# Fitting a minibinder to a DUF4369 protein

A methionine sits among isoleucines on the strands of the target, a DUF4369 domain-containing protein from Bacteroidota, marking a nonpolar patch with charged neighbours. A helical minibinder of 71 residues is modelled against this site.

Target sequence: MKQNTLFLMLIFFSIVVQGQQFDSTYGKPLIVLTETNPWVMVMGSDIPSFALYENGQIIYKQVENKQLKIYEVTLGKSELEYVIKSLDITDGIYKLPQYIEVSSWTDQPSNELILNIDSIKMISVYGNIGTKDEDRKAAPKQFLTVYDNIKKYKSKSAKEWLPNKIEVIFWDYAYAPNKRPWLSGFPDLNSPATVKRGDDENTMYSVYIDKKDFEEFKKYYLSMEEKQAVEINGKMMAIDYRLPFPNLE

Starting binder: MVEKLKEILSYPSSKKEIEKVLKELIEEIENDPDGPEVLEQVKELLENIPNMSKPQIYTMLRHIYFFLIYR

Predicted structure:
């Protein structure tokens, strides 16, 4: 009893921990740009615009036909080094402060650059440096150079990318005037992998669906009406989703 | 401890709640081999919170979190 009970507990614990493991196929992220959306319903839910990994992968956002798509390419070592050089990361960027405001307005995006090449450097520029001339002119040129080079990156060899698990986020919408049932047979609020967060007044759930089910989920999500809640496990919930990048969660 | 920081980053938290997590983080990383660098960042953030906007605070929290994961 005692030996077998301990062994079973260790096996059970290992299975749970395995769901949060570092993905060695990608390795460490080396260059990450995240552009925060000031209109997101869940603070901190943004995903990167661009992530370059030590093992050759680049995952990046692209807008096509007014739809956001995410692409991945896997490069050999020499080609990856060429792309890194092409970003024009200079010594001056390592001397920048961690936080720089170029806008005095509220509700502006933040542009967060992480460099993890030889040492870690993280810089956030608050402001609309993508489209607003005033904000761009106030931003450090060393940052803008890297930002612009990242934003124009694309590869003919890239393929549309999805994470192995899509994170579907639910939060309270009890007063919604309209509702629709959650997808039958999909993971729900009681599924083993579901993560409950927050407190009694601000509860949120992350429900994880397999990428093989993403097209069915996407059709469901895109067909939702305005002011429509999802009825799931007897609760009226608002819904959003995100595509978690490897080794950045 | 890193999980508490991730939890704060996952939804809106008050400055008071953030300060509590940062104080706990300081106590746990003091003997870390990389501790001097990240410890100073955490102390600086904690000291400056009263004069920072929420977006600025969350930016610094994300930087500390990434450093703790990939140091």
């Amino acid at each position: 009893m005692k030996q077998n009970t301990l062994f079973l507990m260790l096996i059970f614990f290992s299975i749970v921990v395995q769901g949060q493991q570092f993905d060695s196929t990608y390795g460490k992220p080396l260059i990450v740009l995240t552009e925060t959306n000031p209109w997101v319903m869940v603070m901190g839910s943004d995903i990167p615009s661009f992530a370059l990994y030590e093992n050759g992968q680049i995952i990046y956002k692209q807008v096509e036909n007014k739809q956001l798509k995410i692409y991945e390419v896997t490069l050999g070592k020499s080609e990856l080094e060429y792309v890194i050089k092409s970003l024009d990361i200079t010594d001056g960027i390592y001397k920048l402060p961690q936080y720089i405001e170029v806008s005095s307005w509220t509700d502006q995006p933040s542009n967060e650059l992480i460099l993890n090449i030889d040492s870690i450097k993280m810089i956030s520029v608050y402001g609309n440096i993508g489209t607003k001339d005033e904000d761009r002119k106030a931003a450090p040129k060393q940052f803008l150079t890297v930002y612009d080079n990242i934003k124009k990156y694309k590869s003919k060899s890239a393929k549309e990318w999805l994470p192995n698990k899509i994170e579907v986020i639910f939060w309270d919408y009890a007063y919604a005037p309209n509702k629709r049932p959650w997808l039958s047979g999909f993971p729900d609020l009681n599924s083993p992998a579901t993560v409950k967060r927050g407190d009694d007044e601000n509860t949120m759930y992350s429900v994880y669906i397999d990428k093989k089910d993403f097209e069915e989920f996407k059709k469901y999500y895109l067909s939702m009406e305005e002011k429509q809640a999802v009825e799931i496990n007897g609760k009226m919930m608002a819904i959003d989703y995100r595509l978690p990048f490897p080794n950045l969660e | 401890m890193v999980e508490k920081l991730k939890e704060i980053l996952s939804y809106p938290s008050s400055k008071k709640e953030i300060e509590k997590v940062l104080k706990e983080l300081i106590e746990e990383i003091e003997n870390d081999p990389d501790g001097p660098e990240v410890l100073e960042q955490v102390k600086e953030l904690l000291e400056n919170i009263p004069n920072m906007s929420k977006p600025q605070i969350y930016t610094m929290l994300r930087h500390i979190y990434f450093f703790l994961i990939y140091r």

All structures and effects on binding here are computed rather than measured. Each trial mutates the parent sequence, meaning the best binder so far.

## Trial 1

Q: Binder Phe66, on helix 4, rests against target Pro29, Ile114, Asn116, Ile120, Met122 and Leu248. What does Phe66 to Tyr do?

A: Predicted affinity is lower, and the parent sequence stays. The binder cannot be placed reliably, but a hydroxyl may be hard to accommodate in this mostly nonpolar pocket as the helix currently sits.

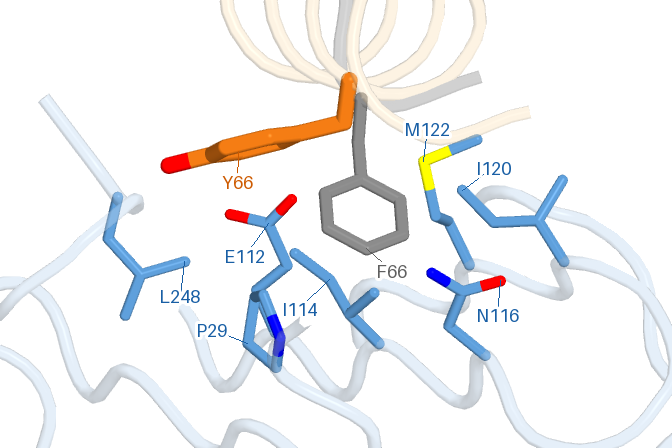
Phe66 to Tyr near target Ile114 and Leu248, with the old side chain gray, the new one orange and target residues blue. In every panel, a dashed line is a polar contact in that particular model; a bond that most other predictions lack is treated as absent in the text.

## Trial 2

Q: Binder Lys6 (helix 1) grazes target Glu249, and binder Tyr58 (helix 4) lies against target Met43. What if Lys6 to Asn and Tyr58 to Phe accompany Phe66 to Tyr?

A: The set lowers predicted affinity and is dropped. No dependable arrangement emerges, and Tyr66 alone could account for the loss.

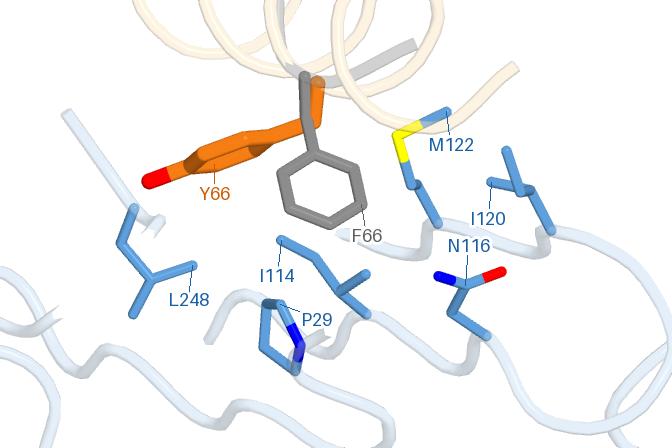
Phe66 to Tyr with target Pro29, Ile114 and Met122.

## Trial 3

Q: Binder Gln41 (helix 3) only brushes target Gln98. How do Lys6 to Arg, Gln41 to Asp and Phe66 to Tyr fare together?

A: Predicted affinity is again lower, so none is kept. The binder's position is uncertain, and the added mutations apparently fail to offset Tyr66.

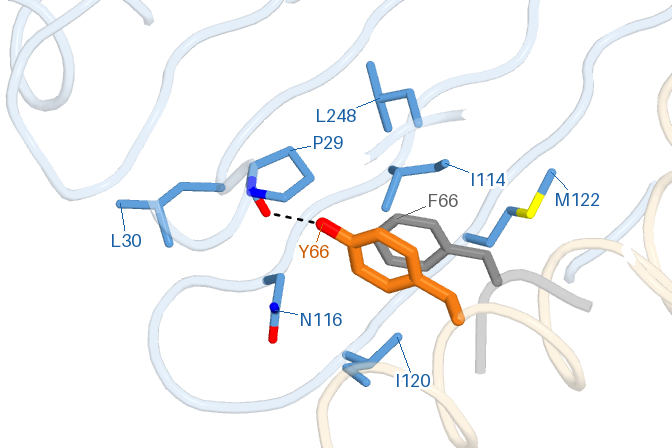
Phe66 to Tyr with target Pro29, Leu30 and Ile114.

## Trial 4

Q: Binder Met60 (helix 4) contacts target Gln98 and Tyr99, while the binder's terminal Arg71 skims target Ile120. What follows from Met60 to Gln, Phe66 to Asn and Arg71 to Tyr?

A: Predicted affinity is far lower, and the set is discarded. There is no trustworthy model of the complex. Making two nonpolar contact residues polar plausibly removes packing, though no single mutation can be blamed.

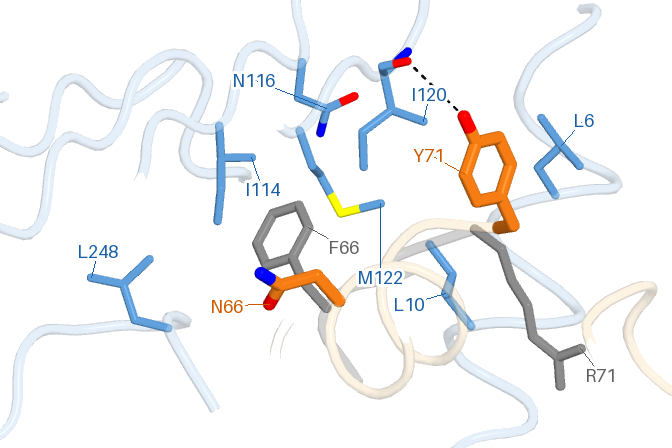
Phe66 to Asn and Arg71 to Tyr with target Ile114, Ile120 and Met122.

## Trial 5

Q: On binder helix 4, Gln56 touches target Tyr99. Binder Tyr70 meets target Phe22, Lys28 and Pro29 and hydrogen-bonds to the target's Asn247 backbone. What about Gln56 to Leu with Tyr70 to Trp?

A: Predicted affinity is about the same, so the parent sequence stands. Leu56 still touches target Tyr99. Trp70 contacts target Pro29, Ile114, Asn116, Ile120 and Leu248, while binder Phe66 loses part of that pocket. The larger ring may simply trade contacts with its neighbour.

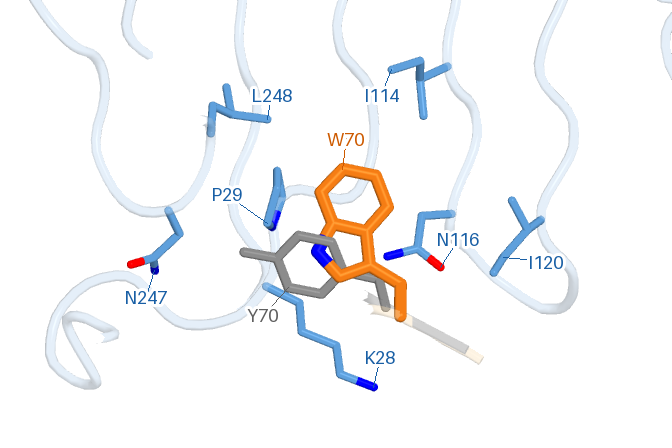
Tyr70 to Trp with target Pro29, Ile120 and Asn247.

## Trial 6

Q: Binder Tyr58 leans on target Met43. What is the effect of Tyr58 to Leu together with Phe66 to Tyr in the pocket?

A: The pair gives lower predicted affinity and is not kept. Without a reliable placement, the effect of Leu58 cannot be told from that of Tyr66.

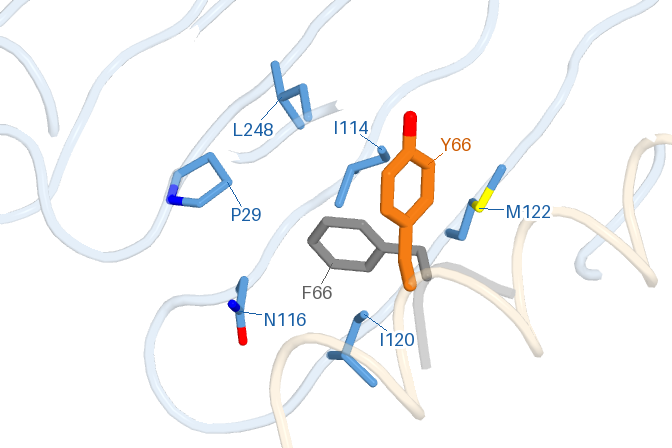
Phe66 to Tyr with target Asn116, Ile120 and Leu248.

## Trial 7

Q: On binder helix 4, Arg62 forms a salt bridge with target Glu112, and Phe67 contacts target Ile120. How do Arg62 to Leu and Phe67 to Trp fare?

A: Predicted affinity is much lower, and both are dropped. The new contacts are uncertain. Leucine cannot pair with a carboxylate, a likely cost, but tryptophan's bulk could also contribute.

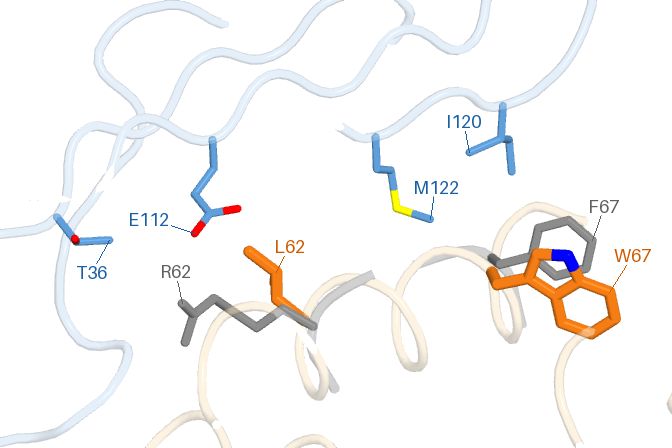
Arg62 to Leu and Phe67 to Trp with target Glu112, Ile120 and Met122.

## Trial 8

Q: Binder Ser10 (helix 1) touches target Arg197, and binder Gln56 touches target Tyr99. What do Ser10 to Phe and Gln56 to Lys do?

A: Predicted affinity is higher, and both enter the parent sequence. The binder shifts, with Phe10 against target Glu249 and Lys56 still on target Tyr99. Binder Pro55 reaches target Tyr126, and binder His63 gains a hydrogen bond to target Gln98 while leaving target Ile123. The gain may come from this reseating, which neither mutation can claim alone.

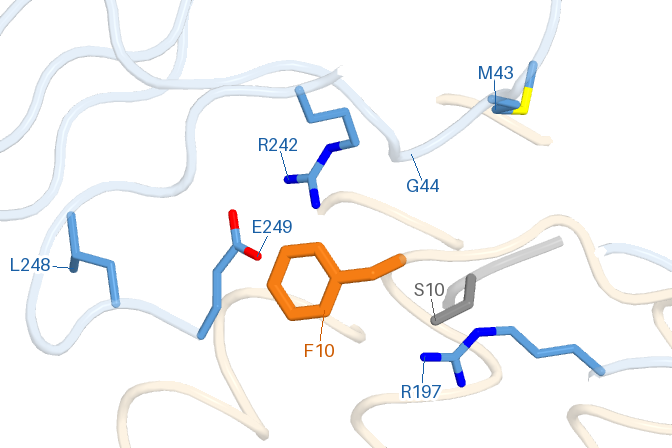
Ser10 to Phe with target Arg197, Arg242 and Glu249.

## Trial 9

Q: On binder helix 4, Pro55 meets target Tyr126, His63 meets target Gln98 and Met122, and Phe67 now only grazes target Ile120 and Met122. What comes of Pro55 to His, His63 to Phe and Phe67 to Gln?

A: Predicted affinity is far higher, and all three are carried forward. His55 contacts target Met43, and Gln67 target Met122. Phe63 gives up the hydrogen bond but spreads across target Gln98, Glu112, Ile114, Met122, Ile123 and Ser124. A nonpolar ring plausibly suits these strands better than histidine, although its share is not isolated.

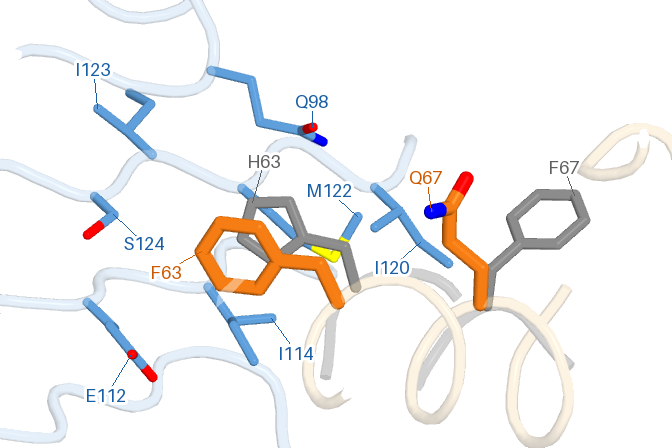
His63 to Phe and Phe67 to Gln with target Gln98, Ile114 and Met122.

## Trial 10

Q: Binder Phe10 rests on target Glu249, and binder Gln67 on target Met122. What about Phe10 to Ile with Gln67 to Tyr?

A: Predicted affinity hardly moves, and neither is kept. Ile10 contacts target Arg242, Tyr67 adds target Ile120, and binder Tyr58 loses target Gly44. These exchanges may roughly cancel.

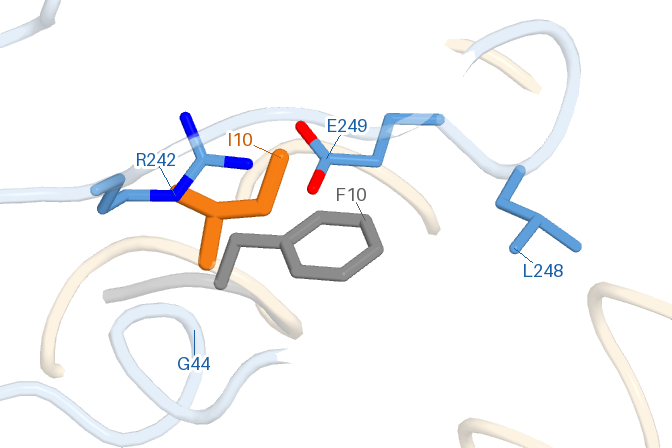
Phe10 to Ile with target Arg242 and Glu249.

## Trial 11

Q: Binder Phe66 retains its original pocket contacts. What does Phe66 to Tyr do in the present parent sequence?

A: This time predicted affinity is essentially unchanged, and Phe66 stays. Tyr66 keeps only target Ile114 and Leu248, while binder Arg62 gains a hydrogen bond to the backbone of target Gly44. The remodelled interface may absorb a hydroxyl that was costly in trial 1, so a mutation's effect depends on its surroundings.

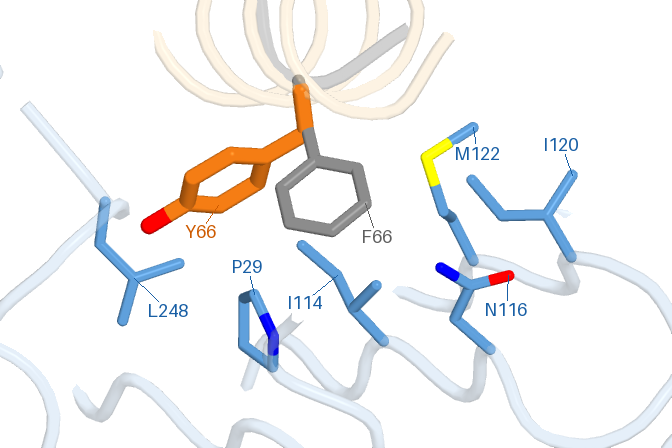
Phe66 to Tyr with target Ile114, Met122 and Leu248.

## Trial 12

Q: Binder Glu17 (helix 2) lies close to target Asp199. What does Glu17 to Ser do?

A: It yields higher predicted affinity and joins the parent sequence. Ser17 makes only faint contact with target Asp199, and binder Pro12 now reaches target Asn202. Relief of repulsion between two negative charges is the likely reason.

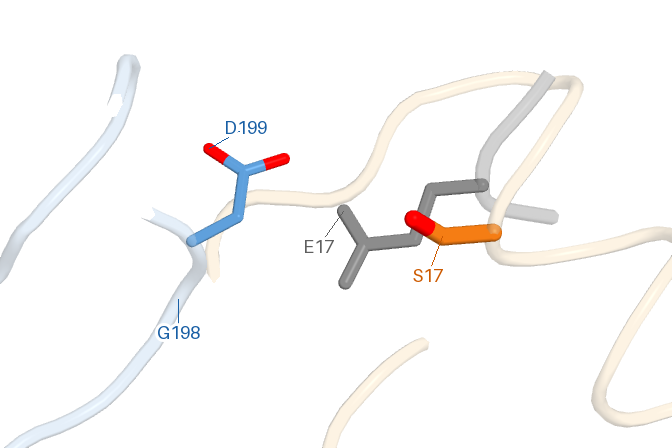
Glu17 to Ser with target Gly198 and Asp199.

## Trial 13

Q: Binder Lys6 now lies against target Glu249. How does Lys6 to Arg fare alone?

A: Predicted affinity stays about level, so Lys6 remains. Arg6 makes the same contact, suggesting that either long, positive side chain serves.

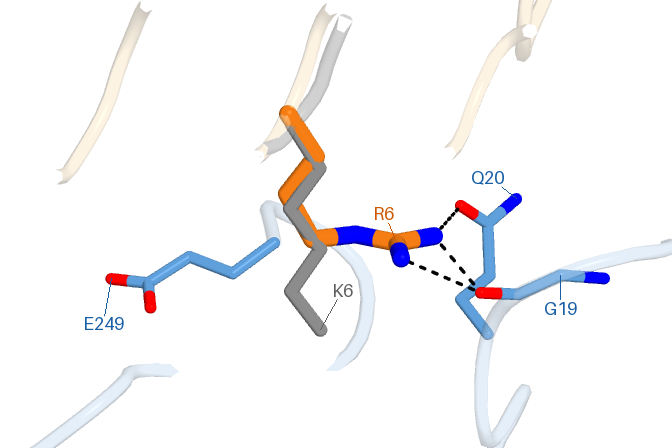
Lys6 to Arg with target Gln20 and Glu249.

## Trial 14

Q: Binder Phe10 and Tyr65 (the latter on helix 4) both contact target Glu249. What follows from Phe10 to Glu and Tyr65 to Asn?

A: Far lower predicted affinity results, and both are rejected. Glu10 forms a salt bridge with target Arg197 but sits near target Glu167 and Glu249, while Asn65 makes no lasting contact. Charge repulsion and lost packing probably outweigh the new bridge, in unknown proportions.

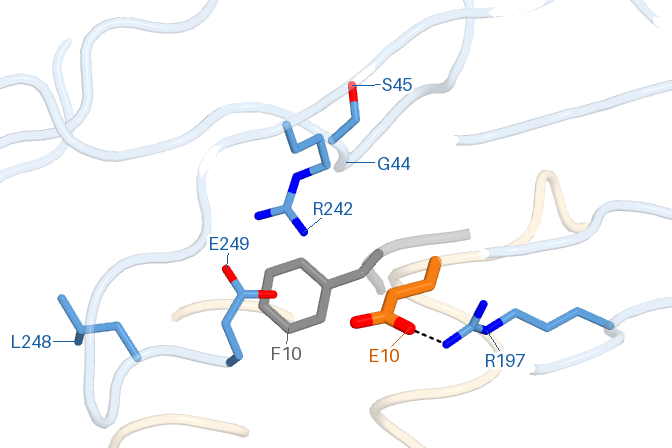
Phe10 to Glu with target Arg197 and Glu249.

## Trial 15

Q: Binder Tyr11, in a loop, hydrogen-bonds to target Glu167 and Arg197. What if Tyr11 to Glu is paired with Lys6 to Arg, beside target Glu249?

A: Predicted affinity is similar, and the parent sequence is retained. Glu11 touches target Arg197 and hydrogen-bonds to the backbone of target Gly198. This may offset losing tyrosine's bonds and the salt bridge from binder Glu7 to target Arg197.

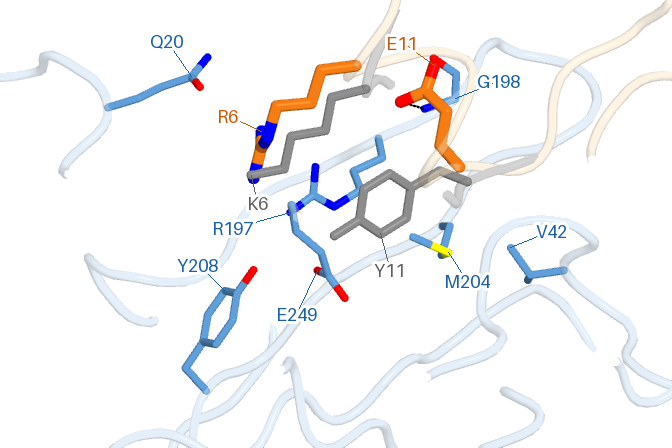
Tyr11 to Glu and Lys6 to Arg with target Arg197, Gly198 and Glu249.

## Trial 16

Q: Binder Gln41 brushes target Gln98, and binder Pro50, in a loop, has no consistent target contact. What do Gln41 to Met and Pro50 to Asp do?

A: Predicted affinity is higher, and both are adopted. Met41 lies against target Met122, while Asp50 finds no steady partner. Binder Thr59 and Gln67 gain contacts with target Tyr99 and Ile120, respectively. Extra cover for the nonpolar patch is a plausible cause, though Asp50 may help indirectly.

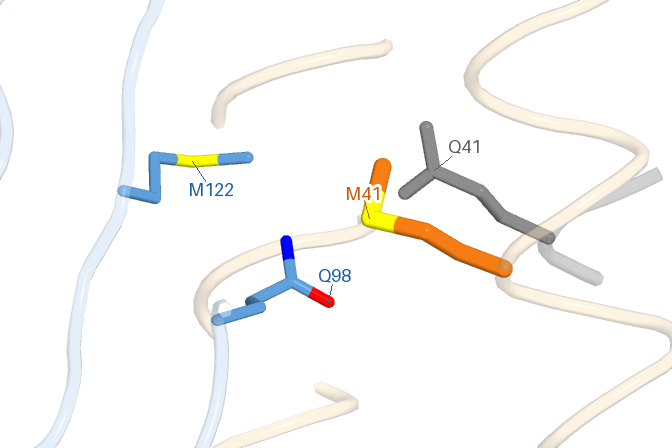
Gln41 to Met with target Gln98 and Met122.

## Trial 17

Q: Binder Glu3 (helix 1) skims target Gln20, and binder Tyr11 still bonds to target Glu167 and Arg197. How do Glu3 to Thr and Tyr11 to Glu fare?

A: Predicted affinity is lower, and neither is kept. Thr3 has no stable contact, and Glu11 behaves as in trial 15. Binder Glu7 again loses its salt bridge, and binder Arg62 also loses its bond to target Gly44. Since Glu11 is tolerated in trial 15, the cost may reflect Thr3 or the changed parent sequence.

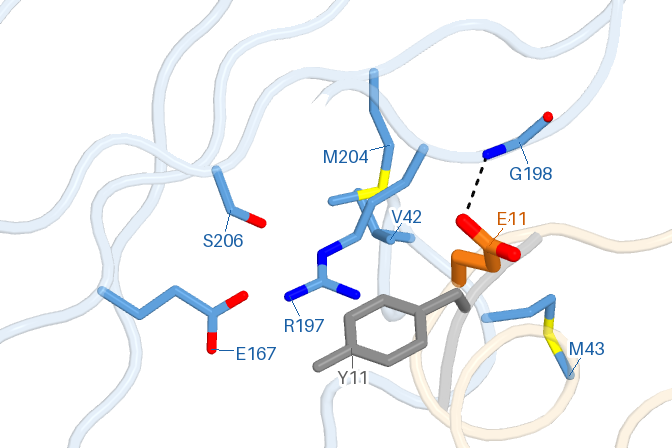
Tyr11 to Glu with target Glu167, Arg197 and Gly198.

## What this target wants

The best design comes from trial 16, with far higher predicted affinity than the start and a confidently modelled interface.

Final binder: MVEKLKEILFYPSSKKSIEKVLKELIEEIENDPDGPEVLEMVKELLENIDNMSKHKIYTMLRFIYFQLIYR

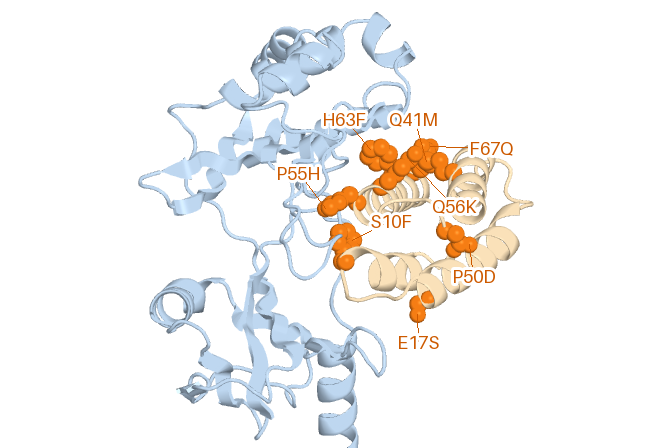
The final complex, with the target pale blue, the binder pale orange and side chains that differ from the start as orange spheres.

The predictions favor an interface carried by binder helix 4. Phenylalanines at 63 and 66 cover the patch around target Ile114 and Met122, flanked by binder Met41, Gln67 and Tyr70. Binder Arg62 supplies a positive partner for target Glu112, and the rings of binder His55 and Tyr58 lie against target Met43.

Beside target Glu249, they favor lysine or arginine at binder position 6, a nonpolar residue at 10 and tyrosine at 65. Binder Tyr11 offers hydrogen bonds to target Glu167 and Arg197, and a small, neutral residue suits binder position 17.

They disfavor acidic side chains at binder positions 10 and 17, small polar replacements for the rings at 65 and 66, and loss of the charge at 62, though of these only position 17 is tested alone. Tyrosine at 66 is at best tolerated.